Q: What chemical problem does this site on Dps, the DNA starvation/stationary phase protection protein, pose for a binder?

A: Its helices expose greasy and aromatic side chains among charged ones, so a binder has to cover the former without stranding the latter. All structures and outcomes here are computed, not measured.

Q: The target sequence is: MYKTKIDLPEKTRRNAIEMLNDRLAEAIDLQSQAKQAHWGVKGPNFIALHELFDKISDLLLAQIDEIAERVTALGGAVEGTVAVAAKRSKLKNYPLNISAGKDHLYYLSSQVAAFGKAVRKAIDDTAKLGDAGTADLFTGISRDLDKHLWLLEAHAQDRM

The starting binder, a 75-residue minibinder, is: VSDRPRGSRGRRRERRVLRLYFDALFAIFDADPDSPRGRQLLRDLLQTLDDYDNNGLPVDTTLRRIRRVLERARQ

Here is the predicted structure of the unmutated complex.
């Protein structure tokens, strides 16, 4: 690890960096899944869903940057390449043989929820490490994921 | 089936509709999306976009209806 004047213990920073790189891999993976949905969607509600899936990809791209920059700030090495994300992400694979908006809504919302669950656990785990700054970062990410999960569920029409 | 023009003018109008549509969605979420009022606003908004996309609702009428949903969500 690189030296920093941040007043967190090195062991705390090392553990937080590992958790950040785990979520980074999942964010990279999920960002590509949102793009897959954006490119692949057909049928009714195309204009809304095509845009919604791209907005989710844009959110995840911003979250990737936030997570990666926290790793660097803590003195860690960012592990943010596609090949690393493919090996490290625990998200399920996104189906490549679907086109209907209903199917994309189902699968993408499931993956957003899975990432949201991992992020919510990371809030608690980083708080227990004594890294309130990283816990706060994940809290902000969690709120935005919950909002976008709501957007996906709103378009699924079975929410009501 | 939508047959709206895909030229630069058509894409600009569609982007304007979608921008206001997502503004309204976010406003409903920020207010109280699970209330009876929030659910009604959401239904109205989704129906309006469907009418625009699939049923020939004119752009100006679409924008007016979405703006009303946005205003009501912010009350």
């Amino acid at each position: 690890m690189y030296k920093t004047k941040i007043d967190l213990p090195e062991k705390t920073r090392r553990n937080a960096i590992e958790m950040l790189n785990d979520r980074l891999a999942e964010a990279i993976d999920l960002q590509s899944q949102a793009k897959q949905a954006h490119w692949g969607v057909k049928g009714p509600n195309f204009i809304a869903l095509h845009e919604l899936f791209d907005k989710i990809s844009d959110l995840l791209l911003a979250q990737i940057d936030e997570i990666a920059e926290r790793v660097t700030a803590l003195g860690g090495a960012v592990e943010g390449t596609v090949a690393v994300a493919a090996k490290r992400s625990k998200l399920k694979n996104y189906p490549l043989n679907i086109s209907a908006g209903k199917d994309h809504l189902y699968y993408l919302s499931s993956q957003v929820a899975a990432f949201g669950k991992a992020v919510r656990k990371a809030i608690d785990d980083t708080a227990k490490l004594g890294d309130a700054g990283t816990a706060d970062l994940f809290t902000g990410i969690s709120r935005d994921l919950d909002k976008h999960l709501w957007l996906l569920e709103a378009h699924a029409q079975d929410r009501m | 089936v939508s047959d709206r023009p895909r030229g630069s003018r058509g894409r600009r109008r569609e982007r304007r509709v979608l921008r206001l549509y997502f503004d309204a969605l976010f406003a409903i979420f920020d207010a109280d999306p699970d209330s009876p009022r929030g659910r009604q606003l959401l239904r109205d908004l989704l129906q309006t976009l469907d009418d625009y996309d699939n049923n020939g609702l004119p752009v100006d009428t679409t924008l007016r209806r979405i703006r009303r949903v946005l205003e009501r969500a912010r009350q």

How do they meet?

A: The binder's first helix runs from target I47, past E51 and K55, to K147, W150 and L151. Its second helix also reaches target I47 and W150, along with M160. Each variant is compared with the template, the best design so far.

Q: Tell me if F29Q with D30Q compromises predicted binding.

A: Yes, predicted binding is badly compromised. In the first helix, Q29 still meets target K147 and W150, as F29 does, and adds a hydrogen bond to the K147 backbone. But Q30 gives up the salt bridge to K147, and binder I28 leaves W150. Losing the ring, the charge or both could be responsible.

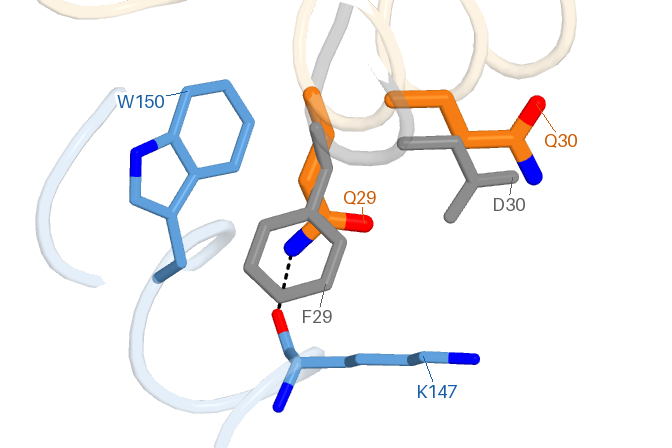
F29Q and D30Q beside target K147 and W150, with old side chains gray, new ones orange and target residues blue. The close-ups each come from a single predicted structure, whose polar contacts are dashed; the description keeps to bonds found in a majority of the models.

Q: Is R4Q with L25F predicted to bind less well than the template?

A: Yes, weaker binding is predicted. Binder R4, in a loop, only grazes target I47, and Q4 makes no lasting contact. In the first helix, F25 keeps the leucine's contacts with target W150 and L151 and adds H155. These changes do not readily explain the decline.

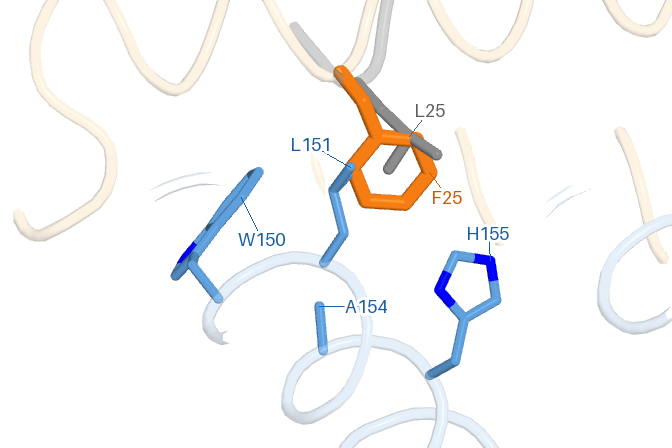
L25F with target W150, L151, A154 and H155.

Q: Is F22L a favourable change?

A: No, it is predicted to be unfavourable. F22, in the first helix, lies against target E51, L52 and K55, while leucine misses L52. Nearby contacts rearrange, with binder Y21 gaining target E51 but no longer resting against H155. The broad ring probably fills this spot better.

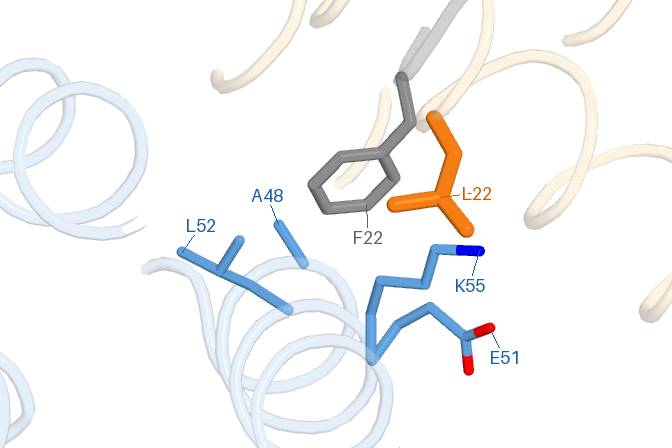
F22L with target E51, L52 and K55.

Q: Predict the consequence of F29Y for target engagement.

A: Probably stronger engagement, and this variant becomes the template. Tyrosine lies against target K147 and W150 just as phenylalanine does, so the contacts leave the gain unexplained. Plausibly it keeps the aromatic face while its hydroxyl suits the charged surroundings.

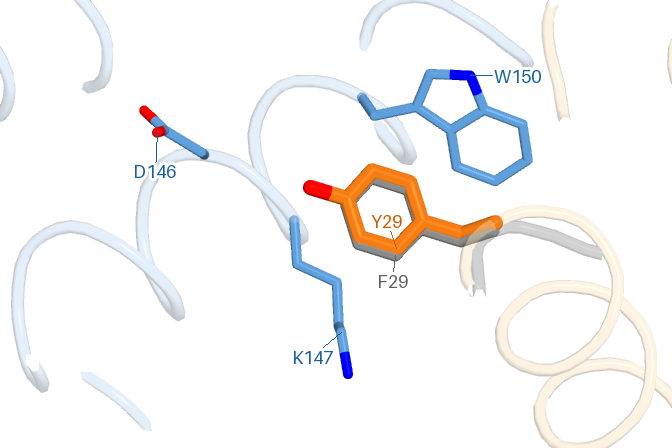
F29Y with target D146, K147 and W150.

Q: Tell me if L49Q compromises modelled binding.

A: It does, severely, in the prediction. L49, in the second helix, touches target A48, whereas glutamine finds no stable partner. Binder Y52 and D53 also come away from target I47. The leucine may hold this stretch against a nonpolar patch that offers an amide little.

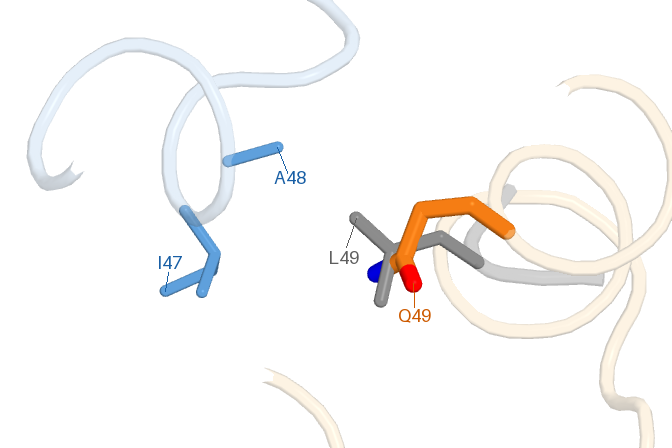
L49Q with target I47 and A48.

Q: Should F22Y with Y52A be expected to bind less well?

A: Yes, much weaker binding is expected. Y22 retains the phenylalanine's partners, adds target H155 and hydrogen-bonds to the backbone of target A48. In the second helix, alanine loses the tyrosine's hold on target I47, and binder D53 lets go too. Uncovering I47 may be costly, though the added hydroxyl could also disturb the fit.

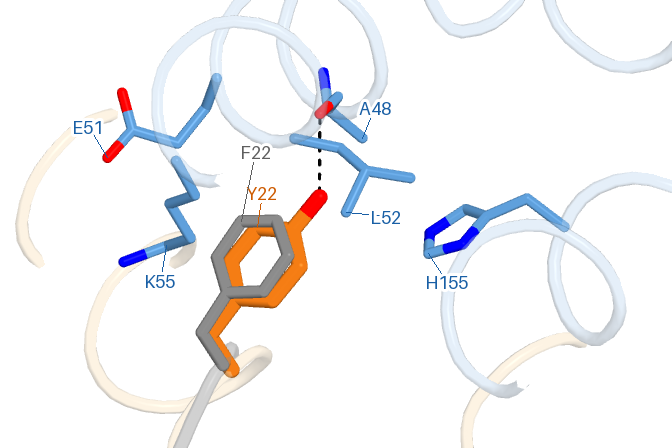
F22Y with target A48, E51, L52, K55 and H155.

Q: Could you say whether L18M with Y29K is favourable?

A: It is strongly unfavourable, as modelled. In the first helix, M18 keeps target E51 but loses I47. K29 still reaches target K147 and W150, yet binder L25 and I28 leave W150 and the D30 salt bridge disappears. A positive charge beside K147 is a plausible problem, but the two swaps cannot be separated.

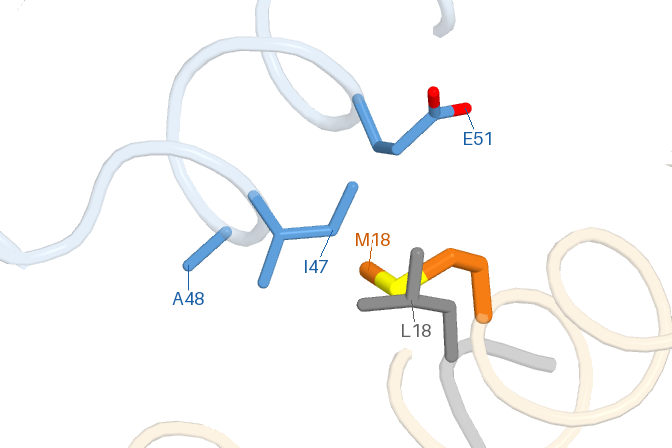
L18M with target I47, A48 and E51.

Q: What are Y29D and D50E together predicted to do to engagement?

A: They probably weaken it greatly. In the template, Y29 covers target K147 and W150, and D50, in the second helix, forms a salt bridge with target R159. The variant has no reliable placement, so its contacts are unknown. Like the other non-aromatic replacements at 29, aspartate removes a ring from W150, though each comes with a second swap.

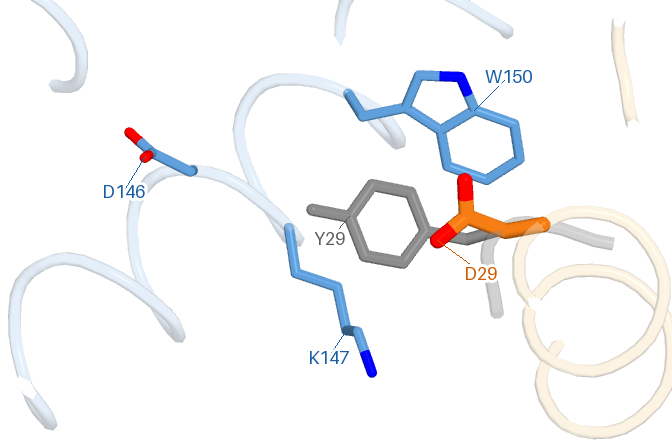
Y29D with target D146, K147 and W150.

Q: Tell me if F26D with D53E is expected to compromise binding.

A: No; it strengthens predicted binding, and both swaps join Y29 in the template. In the first helix, D26 gives up the phenylalanine's contact with target L151 but takes over the salt bridge to K147 from binder D30. In the second, E53 keeps target I47, adds N45 and hydrogen-bonds to the backbone of F46 and I47. The longer acid apparently reaches backbone amides at the start of a target helix, a natural home for negative charge. Either swap or both may supply the gain.

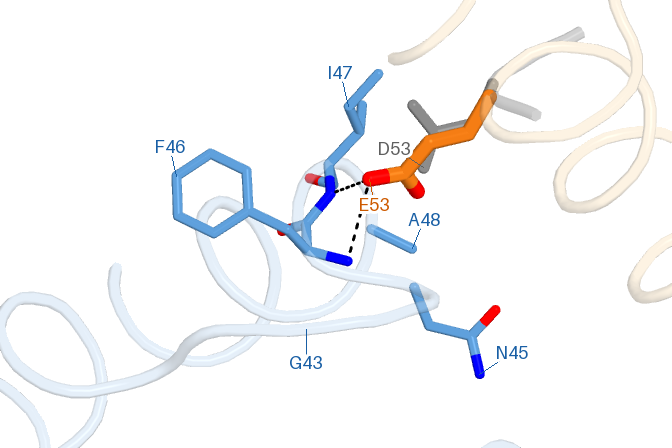
D53E with target N45, F46 and I47.

Q: Is weaker binding expected from Y21D with Y52H?

A: Yes, far weaker binding is predicted. Y21, in the first helix, rests against target A48 and H155 and hydrogen-bonds to the histidine, while binder Y52 covers target I47. No dependable arrangement emerges for the variant. Smaller, more polar side chains presumably cover these surfaces poorly, but their separate effects are unknown.

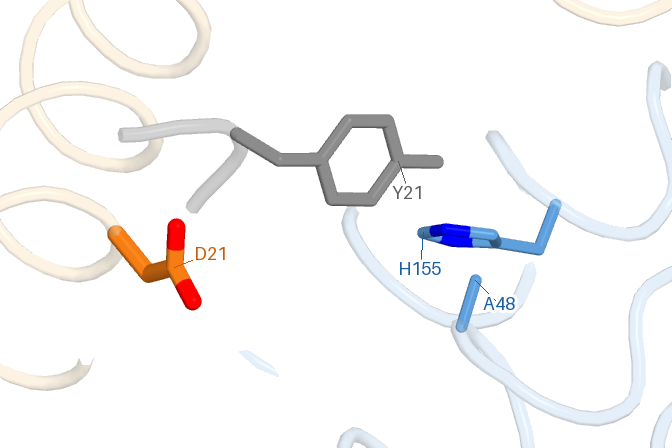
Y21D with target A48 and H155, the variant overlaid on the earlier design's pose.

Q: Is F22Q favourable for predicted binding?

A: No, the prediction is strongly unfavourable. Glutamine only brushes target E51 and K55 and misses L52. A new salt bridge between binder D26 and target K55 does not make up for it. Despite the charges, this spot seems to want a nonpolar surface against L52 and the hydrocarbon stems of its neighbours.

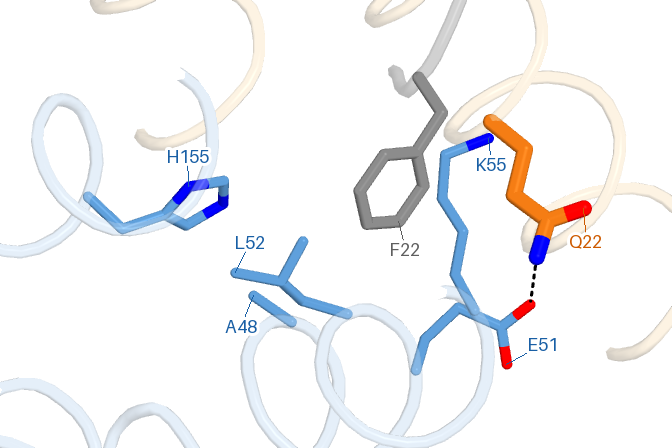
F22Q with target E51, L52 and K55.

Q: Predict the consequence of E14D with E53P.

A: Probably weaker engagement. The shorter D14, in the first helix, hardly reaches target I47, which E14 lies against. P53 still touches I47 but loses target N45 and the backbone hydrogen bonds. Both swaps reduce reach in the same region, and proline may also strain the helix.

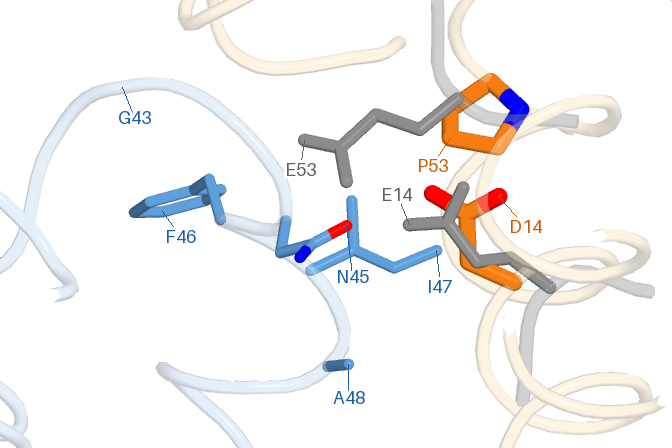
E53P and E14D with target N45, F46 and I47.

Q: Tell me if L25F alone compromises computed binding.

A: No, predicted binding is about the same, and the template keeps its leucine. F25 again adds target H155 to W150 and L151, while binder Y52 loses target I47. Either hydrophobic side chain seems to fit. That casts suspicion on R4Q in the earlier pairing, although the template has since changed.

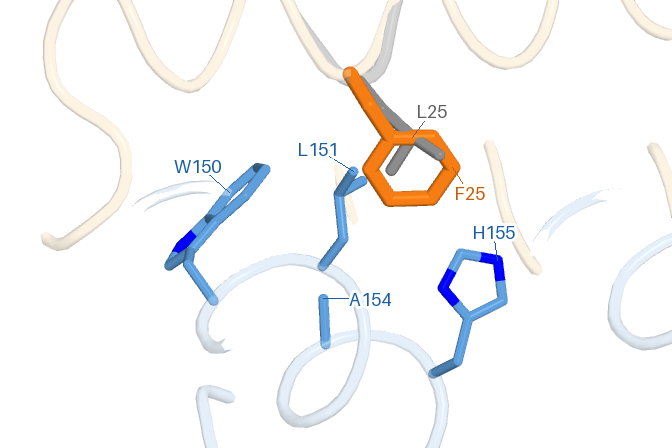
L25F with target W150, L151 and H155.

Q: Is L46W expected to bind less well than the template?

A: Yes, a large loss is expected. L46, in the second helix, touches target M160, and tryptophan adds A154. However, binder L42 loses both of those partners, and binder Y21 no longer lies against target H155. The bulky ring seems to crowd out its neighbours.

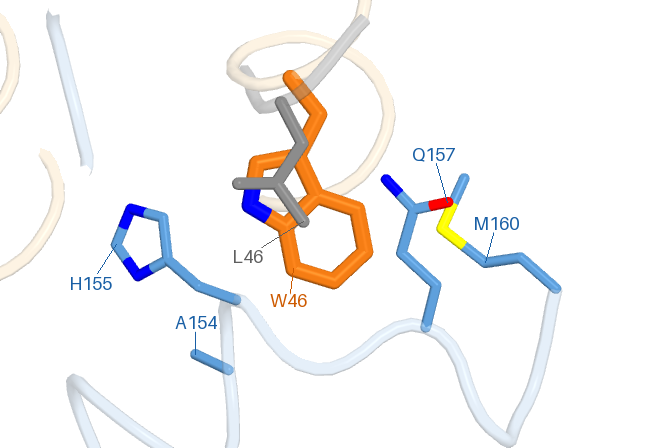
L46W with target A154, H155 and M160.

Q: Could you say whether L18I is a favourable change?

A: It is computed to be unfavourable. Isoleucine meets target I47 and E51 as leucine does, but binder E14 loses target I47 and binder L42 loses target M160. Branching next to the backbone may shift how the helix sits, so shape seems to matter as well as greasiness.

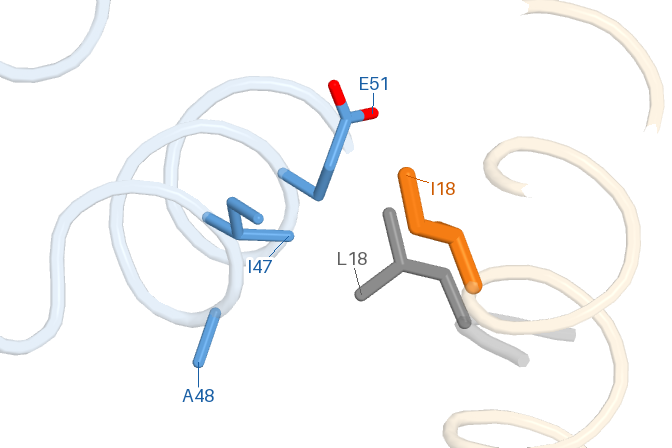
L18I with target I47, A48 and E51.

Q: What follows for predicted engagement from I28F with R39L?

A: Probably much weaker engagement. In the first helix, F28 meets target W150 just as isoleucine does. In the second, leucine loses the arginine's faint contacts with target R159 and M160, and binder L42 leaves M160. Such small changes do not account well for so large a drop.

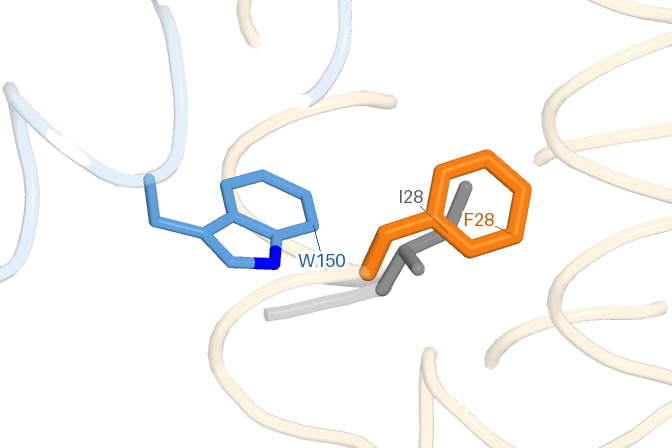
I28F with target W150.

Q: Tell me if F22E with L25N compromises modelled binding.

A: Yes, heavily, according to the prediction, which cannot place the variant with confidence. The swaps remove the ring that covers target L52 and the leucine that covers W150 and L151. Polar groups likely suit neither patch, and E22 might also be repelled by target E51.

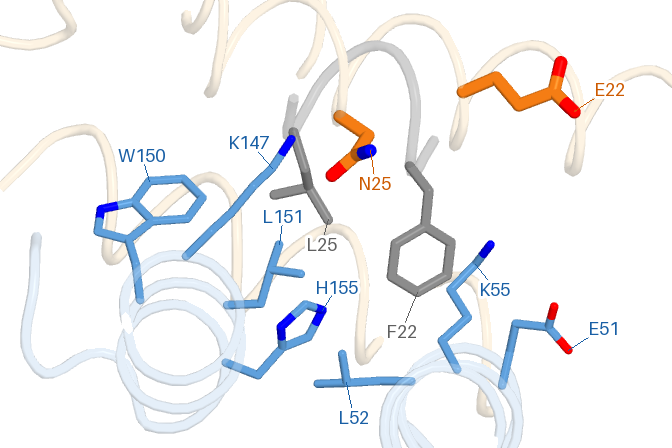
F22E and L25N with target E51, L52, K55, W150 and L151, the variant overlaid on the earlier design's pose.

Q: Which design is best overall?

A: The one carrying F26D, F29Y and D53E. It is predicted to bind far better than the start, with a confidently modelled interface.

Its sequence is: VSDRPRGSRGRRRERRVLRLYFDALDAIYDADPDSPRGRQLLRDLLQTLDDYENNGLPVDTTLRRIRRVLERARQ

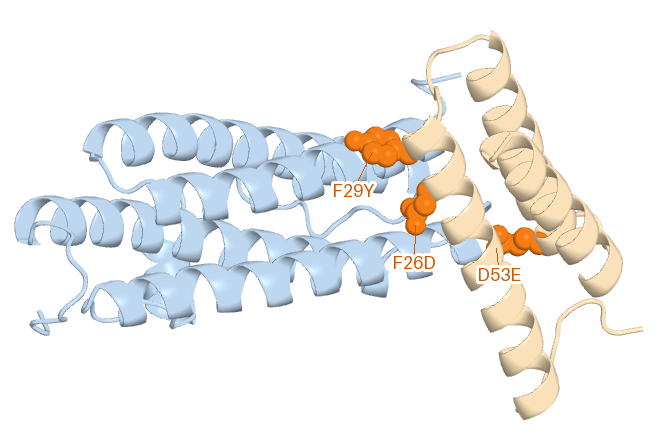
The final complex, with the target pale blue, the binder pale orange and side chains that differ from the start as orange spheres.

Q: What does this target want from a binder?

A: The predictions favour a well-fitted nonpolar core. On the first helix, that means leucine at 18 against target I47 and E51, phenylalanine at 22 against target L52, leucine or phenylalanine at 25 over target W150 and L151, and tyrosine at 29 against target K147 and W150. On the second, they favour leucines at 46 and 49, meeting target M160 and A48. Binder Y21 and Y52 also look worth keeping, though that evidence comes from paired swaps.

Around the core, they favour aspartate at 26 for target K147 together with glutamate at 53 for the backbone of target F46 and I47. They argue against polar replacements at 22 and 49, tryptophan at 46, isoleucine at 18 and, less certainly, losing the ring at 29. An added contact or hydrogen bond is no assurance of better predicted binding, especially when neighbouring residues lose theirs.